# Mutational analysis of a minibinder against a glycosyltransferase domain

The target was a bacterial glycosyltransferase subfamily 4-like N-terminal domain-containing protein.

Target sequence: MPGTNILYVITKLELGGAQKQALSLMRHLNKEEYKIFLFTAFNGLLMDEALAISGITVKRSRFIERPISPLKDLLALFEIYGFIKEKQIDIVHTHSSKAGIIGRLAARLAGVKIIIHTVHGWSFNDRACSIYGWKDGSGVLPTG

Starting minibinder sequence: EPPDYAEVLFRLPGRDDGHARFEVWLPDDTLDELLEALLELAKDASSVDAFIYVDDDGVPNSLRVEIDVFDD

This is the structural model for those sequences.
């Protein structure tokens, strides 16, 4: 029985908190329910960690990169589109600005219904309202 | 400590503004629950777009969900 297929799109597995958090998410997802794929640049300091994660498939791309390169970006778009169709991806989850642009466009062209974006650098401190005290990040869901 | 929050907004063709609002912490261990909810919502939708907002410290602090339902 096929489960739900999830594609993570990360521009590059640089050594960073966002990349480590994304790998942690993929590591802890229920592999009995989800088949997990990761599309990312060919190199990155966290690549060995990603390749060591049990139960995921890593697609390494030579076209996706952080600097804007219109030809390579177009090739990356086609590459992601083709991967989505080949693996019958149900959910696309993007991390980073370029992966969010290219990955989301590829996902919509391929007919993926569920697209998740993680937007980094958002802060309640940028909003001058009373809820801003809720950023201490204890990690425990409130019961009240 | 006030919780982080999430807001769910539905966008429907033919114009009834439907939206629901809920608040949730988004630690790593709640992603499975989010995925199950999005899969359920997608059964009657043409698209579901979820936005997870993460602060400078890497802590998820809000969720926004947009759901498109198209008429035939």
């Amino acid at each position: 029985m096929p489960g739900t297929n999830i594609l993570y799109v990360i521009t590059k597995l640089e050594l960073g908190g966002a990349q480590k958090q994304a790998l942690s998410l993929m590591r802890h997802l229920n592999k009995e329910e989800y088949k997990i794929f990761l599309f990312t640049a060919f190199n990155g300091l966290l690549m060995d960690e990603a390749l060591a994660i049990s139960g995921i498939t890593v697609k390494r791309s030579r076209f996706i990169e952080r600097p804007i390169s219109p030809l390579k970006d177009l090739l990356a778009l086609f590459e992601i589109y083709g991967f989505i169709k080949e693996k019958q991806i149900d959910i696309v989850h993007t991390h980073s600005s370029k992966a969010g642009i290219i990955g989301r466009l590829a996902a919509r062209l391929a007919g993926v219904k569920i697209i998740i974006h993680t937007v980094h650098g958002w802060s309640f401190n940028d909003r001058a309202c009373s809820i801003y005290g809720w950023k201490d990040g204890s990690g425990v869901l409130p019961t009240g | 400590e006030p919780p982080d929050y999430a807001e769910v907004l539905f966008r429907l063709p033919g114009r009834d503004d439907g939206h629901a609002r809920f608040e949730v912490w988004l630690p790593d261990d709640t992603l499975d629950e989010l995925l199950e909810a999005l899969l359920e919502l997608a059964k009657d939708a043409s698209s579901v777009d979820a936005f997870i907002y993460v602060d400078d410290d890497g802590v998820p602090n809000s969720l926004r969900v947009e759901i498109d339902v198209f008429d035939d």

All structures and effects described here were computed predictions, and none was confirmed by experiment.

## 1. Lysine in place of Leu35

The first mutant, with lysine in place of binder Leu35, was inferior by the score to the starting design, which remained the baseline. From the binder's second helix, the leucine had rested against target Leu29, Tyr34 and Ile91. With lysine, no reliable complex was predicted, probably because burying a charge in this hydrophobic patch was costly.

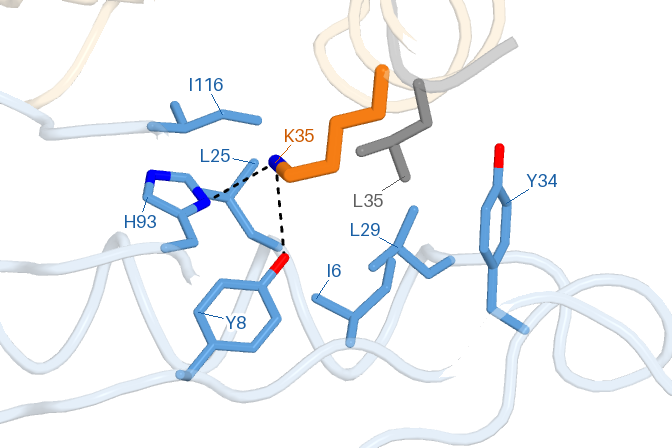
Lysine (orange) in place of binder Leu35 (gray), with target residues including Leu29, Tyr34 and Ile116 in blue. These views use one predicted model apiece and draw its polar contacts as dashes; a bond that most other predictions lack is treated as absent in the text.

## 2. Serine in place of Tyr53

Serine in place of Tyr53 left computed binding about level. The tyrosine, on the binder's second strand, had contacted target Val119 and Trp122, whereas serine reached only Trp122. As the pose shifted, binder Phe51 lost target His117 and binder Val54 gained target His120. The ring at position 53 thus seemed dispensable, although the mutation was not kept.

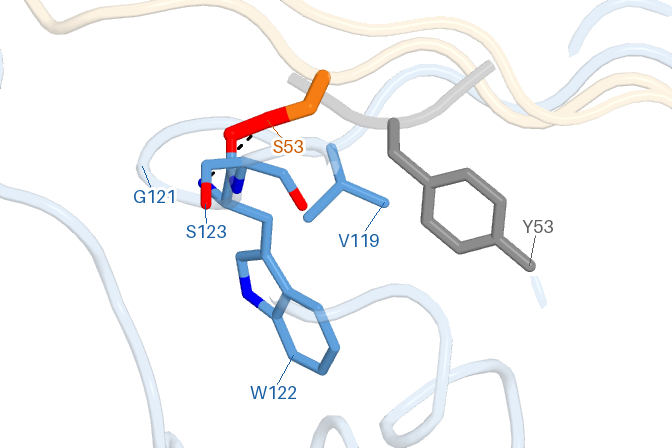
Serine in place of Tyr53, beside target Val119 and Trp122.

## 3. Glutamate in place of Pro3

The predicted effect of glutamate in place of Pro3 was neutral, and the baseline stood. Neither residue, in the binder's N-terminal loop, made a lasting contact with the target. The binder shifted and brought its Val54 against target His120, without evident benefit.

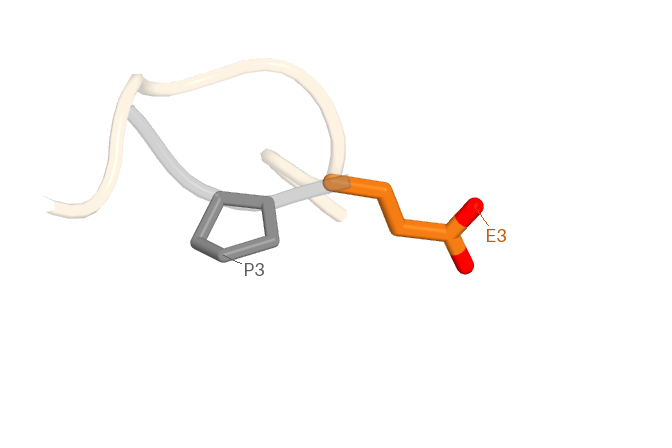
Glutamate in place of Pro3, with the old binder overlaid on the new pose and no target residue nearby.

## 4. Lysine in place of Glu36, arginine in place of Ala50

With lysine in place of Glu36 and arginine in place of Ala50, computed binding went down. Helical Glu36 had only grazed target Tyr34, but Ala50, on the second strand, had formed backbone hydrogen bonds with target Ile115 and His117 and lain against Ile116. The mutant could not be placed with confidence. Arginine may have crowded the paired strands, although neither mutation was tested alone.

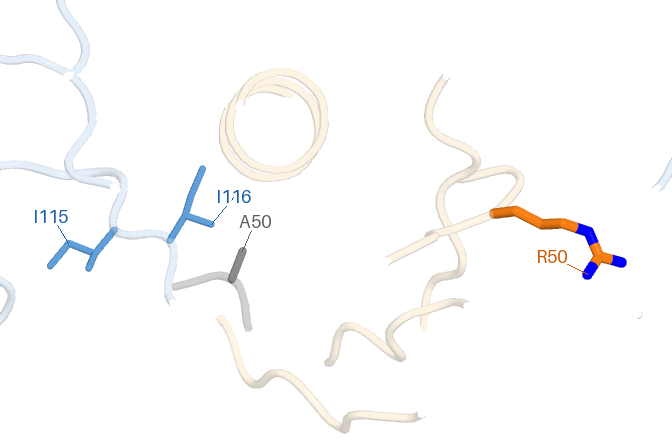
Arginine in place of Ala50, overlaid on the baseline pose beside target Ile115 and Ile116.

## 5. Tryptophan in place of Phe51, glutamate in place of Ile52

A mutant carrying tryptophan in place of Phe51 and glutamate in place of Ile52 was less likely to bind, by the model. Phe51 had leaned on target Arg104 and His117, while Ile52 had touched target Ile116 and paired with the backbone of His117 and Val119. No dependable binding mode remained. The larger ring, the charge beside a nonpolar residue, or both could have been responsible.

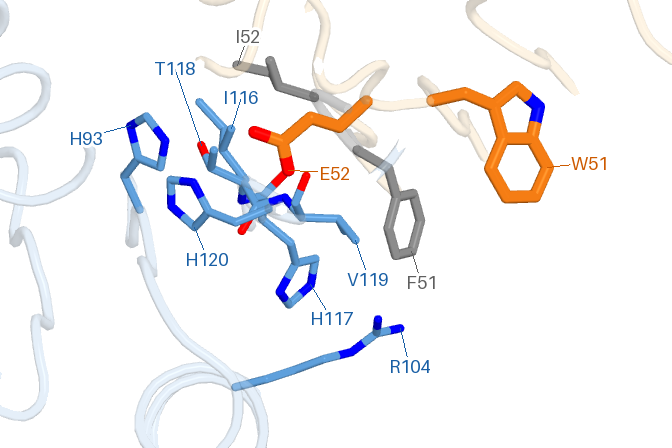
Tryptophan in place of Phe51 and glutamate in place of Ile52, overlaid on the baseline pose near target Arg104, Ile116 and His117.

## 6. Glutamine in place of Ala50, methionine in place of Ile52

Glutamine in place of Ala50, combined with methionine in place of Ile52, was expected to reduce affinity. Both original residues had hydrogen-bonded to the target strand and contacted its Ile116, and the mutant's position was uncertain. Because neither replacement was charged, the result suggested limited room for longer side chains on this face of the strand.

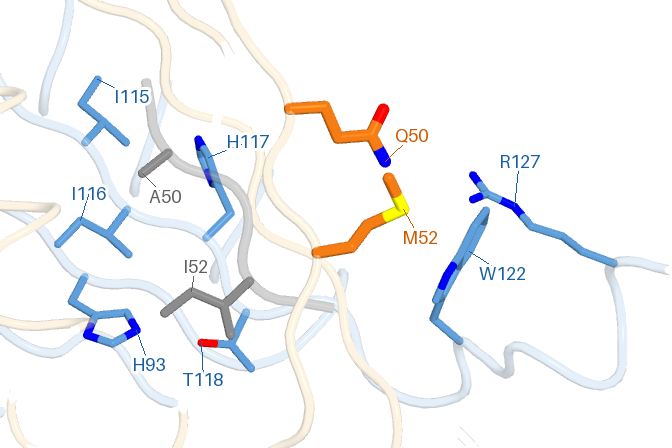
Glutamine in place of Ala50 and methionine in place of Ile52, overlaid on the baseline pose near target Ile115, Ile116 and Thr118.

## 7. Isoleucine in place of Pro2

Isoleucine in place of Pro2 was equivalent to the baseline by the score and was not adopted. The pose moved, but this loop position engaged the target consistently in neither design, so the added hydrophobic surface apparently found no partner.

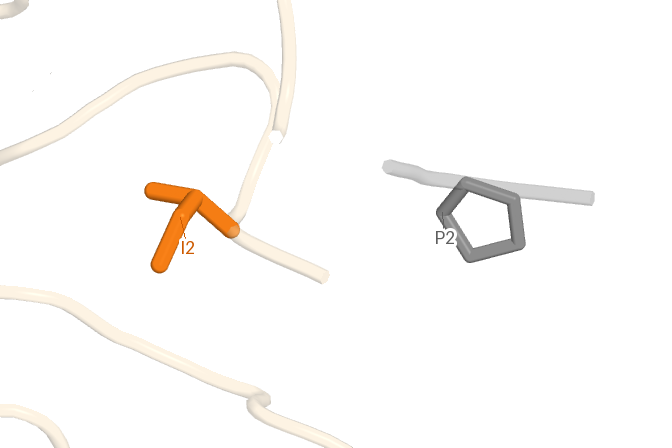
Isoleucine in place of Pro2, with the old binder overlaid on the new pose and no target residue in range.

## 8. Aspartate in place of Ala42, proline in place of Ile52

The predicted effect of aspartate in place of Ala42 together with proline in place of Ile52 was negative. Ala42, in the second helix, had contacted target Ile114 and hydrogen-bonded through its backbone to target Lys113, while Ile52 had paired with the target strand. No convincing complex emerged. Proline lacks the amide hydrogen used in strand pairing, and aspartate would put a charge beside Ile114, so either was a plausible cause.

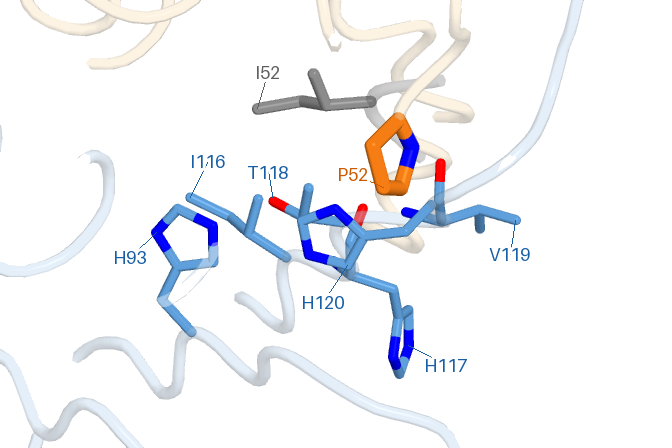
Proline in place of Ile52, overlaid on the baseline pose near target Ile116, His117 and Val119.

## 9. Methionine in place of Leu38

With methionine in place of Leu38, computed binding went down. The leucine had extended from the second helix onto target Ile114 and Ile116, whereas the mutant had no well-defined placement. Since methionine is also nonpolar, the site appeared to depend on leucine's shape as well as its hydrophobicity.

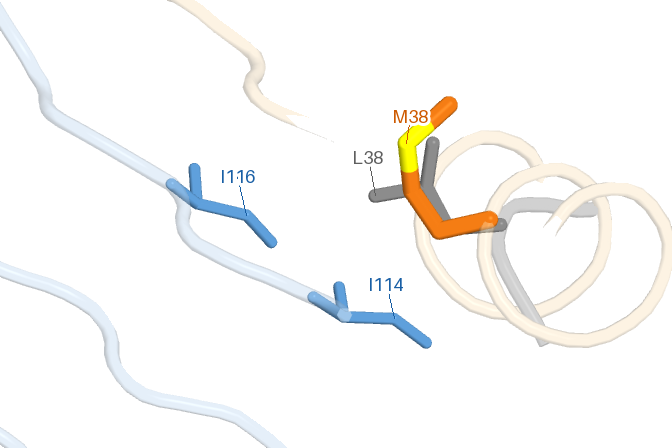
Methionine in place of Leu38, beside target Ile114 and Ile116.

## 10. Isoleucine in place of Leu38, valine in place of Ile52

Isoleucine in place of Leu38 and valine in place of Ile52 gave a mutant that was inferior by the score. The original side chains had converged on target Ile116, and the new complex was not reliably modelled. Moving a branch point and removing a methyl group may have loosened this cluster, but their contributions could not be separated.

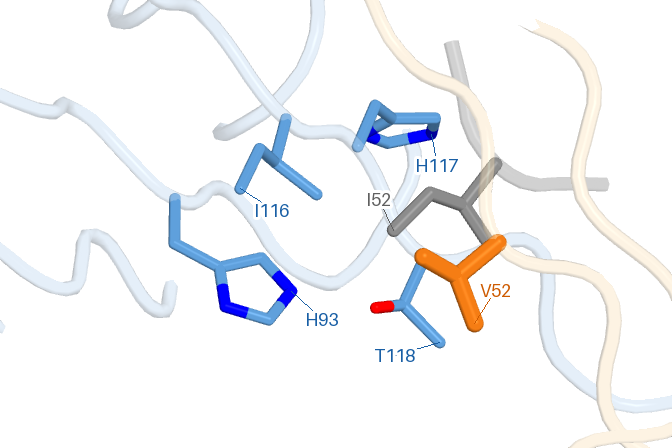
Valine in place of Ile52, near target His93, Ile116 and Thr118.

## 11. Tryptophan in place of Pro2

Tryptophan in place of Pro2 was expected to leave affinity about the same, and the baseline was retained. Even this large ring found no stable contact from the terminal loop. The shifted pose added a contact between binder Val54 and target His120, again with no apparent gain.

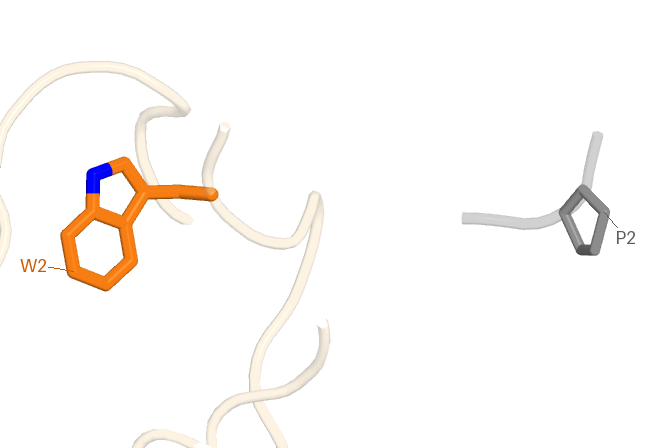
Tryptophan in place of Pro2, with the old binder overlaid on the new pose and no target residue close enough to draw.

## 12. Asparagine in place of Pro3, arginine in place of Asp56

With asparagine in place of Pro3 and arginine in place of Asp56, the design was about as likely to bind, by the model. Position 3 still lacked a steady partner. Asp56, in the loop after the second strand, had brushed target Gly121 and Trp122, and arginine settled against Gly121 as the pose shifted. The charge reversal seemed tolerated, but neither mutation was kept.

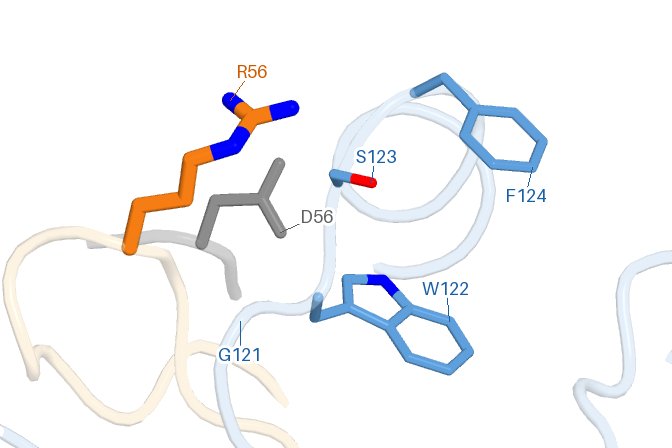
Arginine in place of Asp56, near target Gly121, Trp122 and Phe124.

## 13. Tryptophan in place of Ser46, valine in place of Ala50

Tryptophan in place of Ser46, paired with valine in place of Ala50, had a negative predicted effect. Ser46, early in the second strand, had made only marginal contact with target Lys113, whereas Ala50 had fitted against target Ile116. The mutant lacked a trustworthy pose. Every enlargement of Ala50 had now accompanied a loss, suggesting a tight site, though a second mutation was always present.

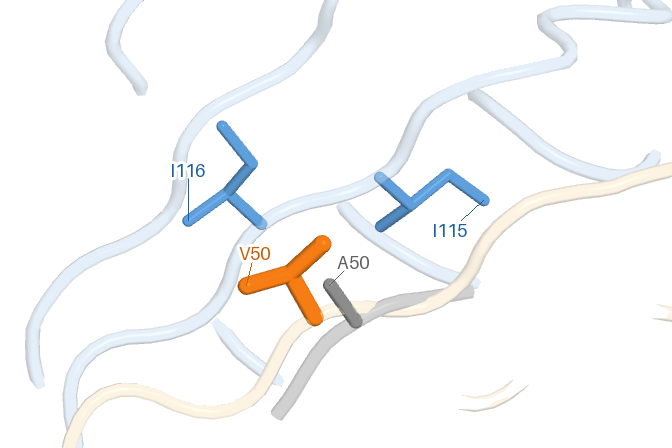
Valine in place of Ala50, beside target Ile115 and Ile116.

## 14. Tyrosine in place of Leu35

Tyrosine in place of Leu35 left computed binding essentially unchanged and was not carried forward. On the target, the ring kept Leu29 and Tyr34, exchanged Ile91 for Ile6, His93 and Ile116, and hydrogen-bonded to Tyr8 and His93. In the altered pose, binder Leu31 lost target Leu29 and binder Val54 gained target His120. The site evidently accepted a large uncharged residue more readily than lysine, yet the extra contacts brought no net advantage.

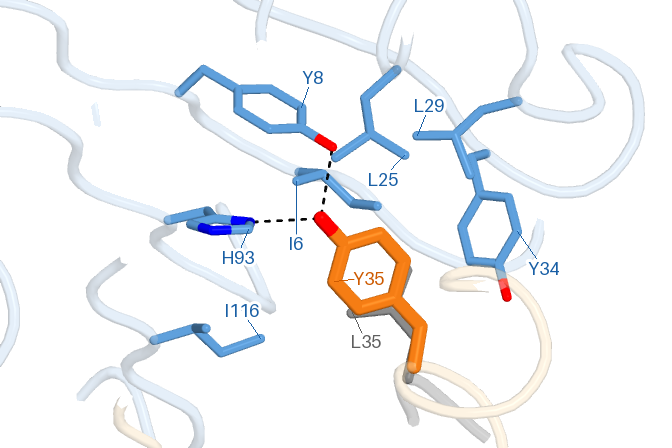
Tyrosine in place of Leu35, among target Ile6, Tyr8, Leu29, Tyr34 and His93.

## 15. Tyrosine in place of Glu36, aspartate in place of Val48

The combination of tyrosine in place of Glu36 and aspartate in place of Val48 was expected to reduce affinity. Glu36 had scarcely reached target Tyr34, while Val48 had shared backbone hydrogen bonds with target Lys113 and Ile115. The mutant's binding mode was unresolved. Aspartate favors strands much less than valine and may have frayed the pairing, although the tyrosine could also have contributed.

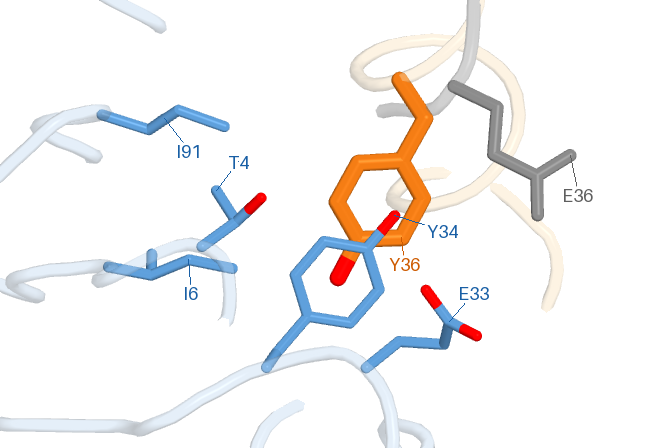
Tyrosine in place of Glu36, overlaid on the baseline pose near target Glu33 and Tyr34.

## 16. Leucine in place of Pro2, glutamate in place of Pro3

Leucine in place of Pro2 with glutamate in place of Pro3 had no clear predicted effect, so the starting design was still the baseline. The pose shifted, but neither position held on to the target before or after, in line with the earlier mutations in this loop.

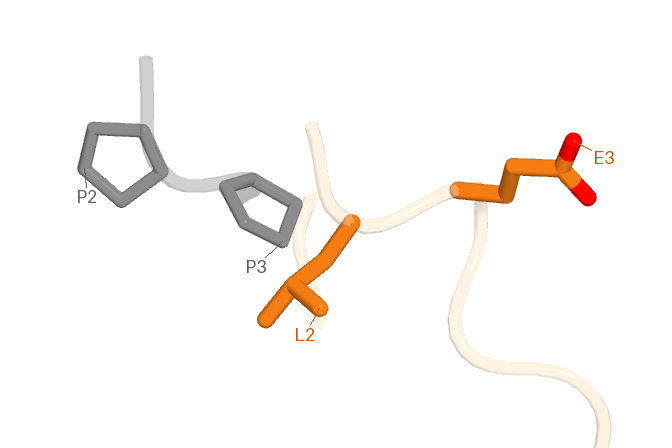
Leucine in place of Pro2 and glutamate in place of Pro3, with the old binder overlaid on the new pose and no target residue nearby.

## 17. Histidine in place of Leu31

Histidine in place of Leu31 was superior by the score, and this mutant became the baseline. The leucine, in the second helix, had contacted target Leu25 and Leu29. Histidine kept Leu25, gave up Leu29 and formed a hydrogen bond to target Tyr8, while a shift in pose brought binder Leu35 onto target Ile6. The gain plausibly came from a ring able both to cover nonpolar surface and to partner the tyrosine hydroxyl.

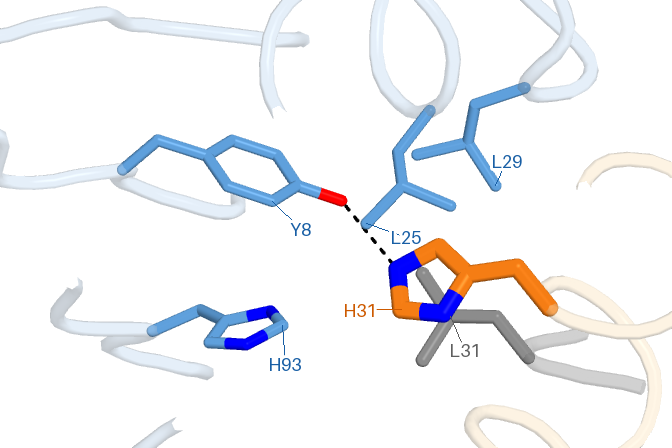
Histidine in place of Leu31, with target Tyr8, Leu25, Leu29 and His93.

## 18. Phenylalanine in place of Asp55, arginine in place of Val59

When phenylalanine in place of Asp55 and arginine in place of Val59 were added to the His31 baseline, computed binding went up sharply, and both were carried forward. Asp55, at the end of the second strand, had only skimmed target Gly121 and Trp122, whereas phenylalanine lay against Trp122 and Arg127. Loop residue Val59 had lacked a steady contact, and its replacement just reached target Arg127.

The pose also changed. Binder Asp57 gained target Phe124, binder Val54 lost its contact with target Thr118 and its backbone bond to Gly121, and binder Gly58 lost its hydrogen bond to target Gln21. Aromatic packing against tryptophan and arginine offered a likely explanation for the gain, but neither mutation was isolated.

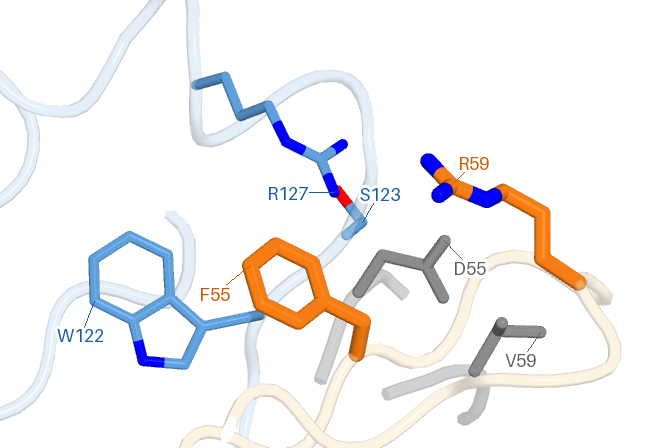
Phenylalanine in place of Asp55 and arginine in place of Val59, with the old binder overlaid on the new pose near target Trp122, Ser123 and Arg127.

## 19. Arginine in place of Asp49

Arginine in place of Asp49 made the design far less likely to bind than the new baseline, by the model, and was discarded. The aspartate, on the second strand, had formed a salt bridge with target Arg108. No credible complex was predicted for the mutant, presumably because that attraction had given way to repulsion between two positive charges.

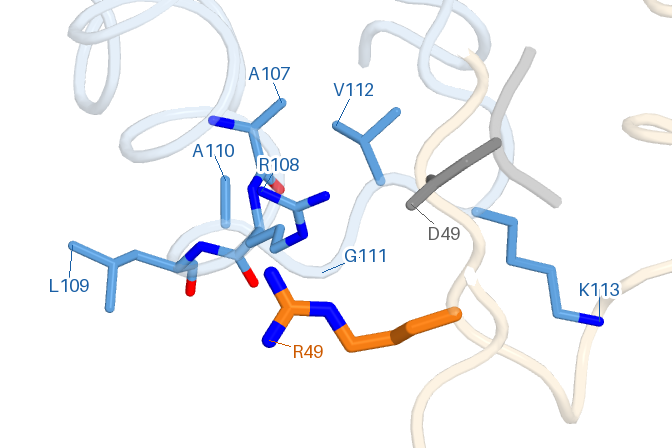
Arginine in place of Asp49, overlaid on the baseline pose near target Arg108 and Lys113.

## The final design and the target's preferences

The best design was mutant 18, with histidine in place of Leu31, phenylalanine in place of Asp55 and arginine in place of Val59. It was far superior to the starting design by the score, and its interface was predicted with confidence.

Final sequence: EPPDYAEVLFRLPGRDDGHARFEVWLPDDTHDELLEALLELAKDASSVDAFIYVFDDGRPNSLRVEIDVFDD

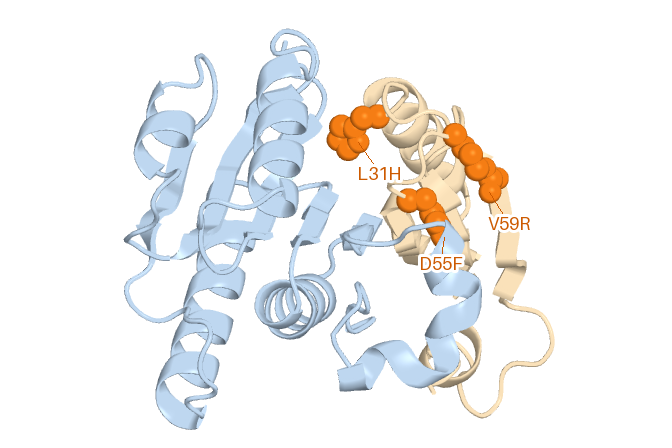
The final complex, with the target in pale blue, the binder in pale orange and the mutated side chains as orange spheres.

The predictions favored a binder strand whose backbone, at Val48, Ala50, Ile52 and Val54, paired with the target between Lys113 and Trp122. Along it, they favored a small residue at 50, strand-forming hydrophobic residues at 48 and 52, and phenylalanine at 51, although this evidence came from double mutants. An acidic residue at 49 suited target Arg108. The largest gain came jointly from an aromatic ring at 55, against target Trp122 and Arg127, and arginine at 59.

On the binder's helix, the predictions favored histidine at 31 facing target Tyr8, leucine or tyrosine at 35, and leucine at 38 against target Ile114 and Ile116. Binder Leu39, which was never varied, and Ala42 completed this nonpolar face. They disfavored positive charge at 35 or 49, even conservative replacement of Leu38, and combinations that enlarged Ala50 or replaced Val48 or Ile52. The mutations tried at binder positions 2, 3, 53 and 56 made little predicted difference.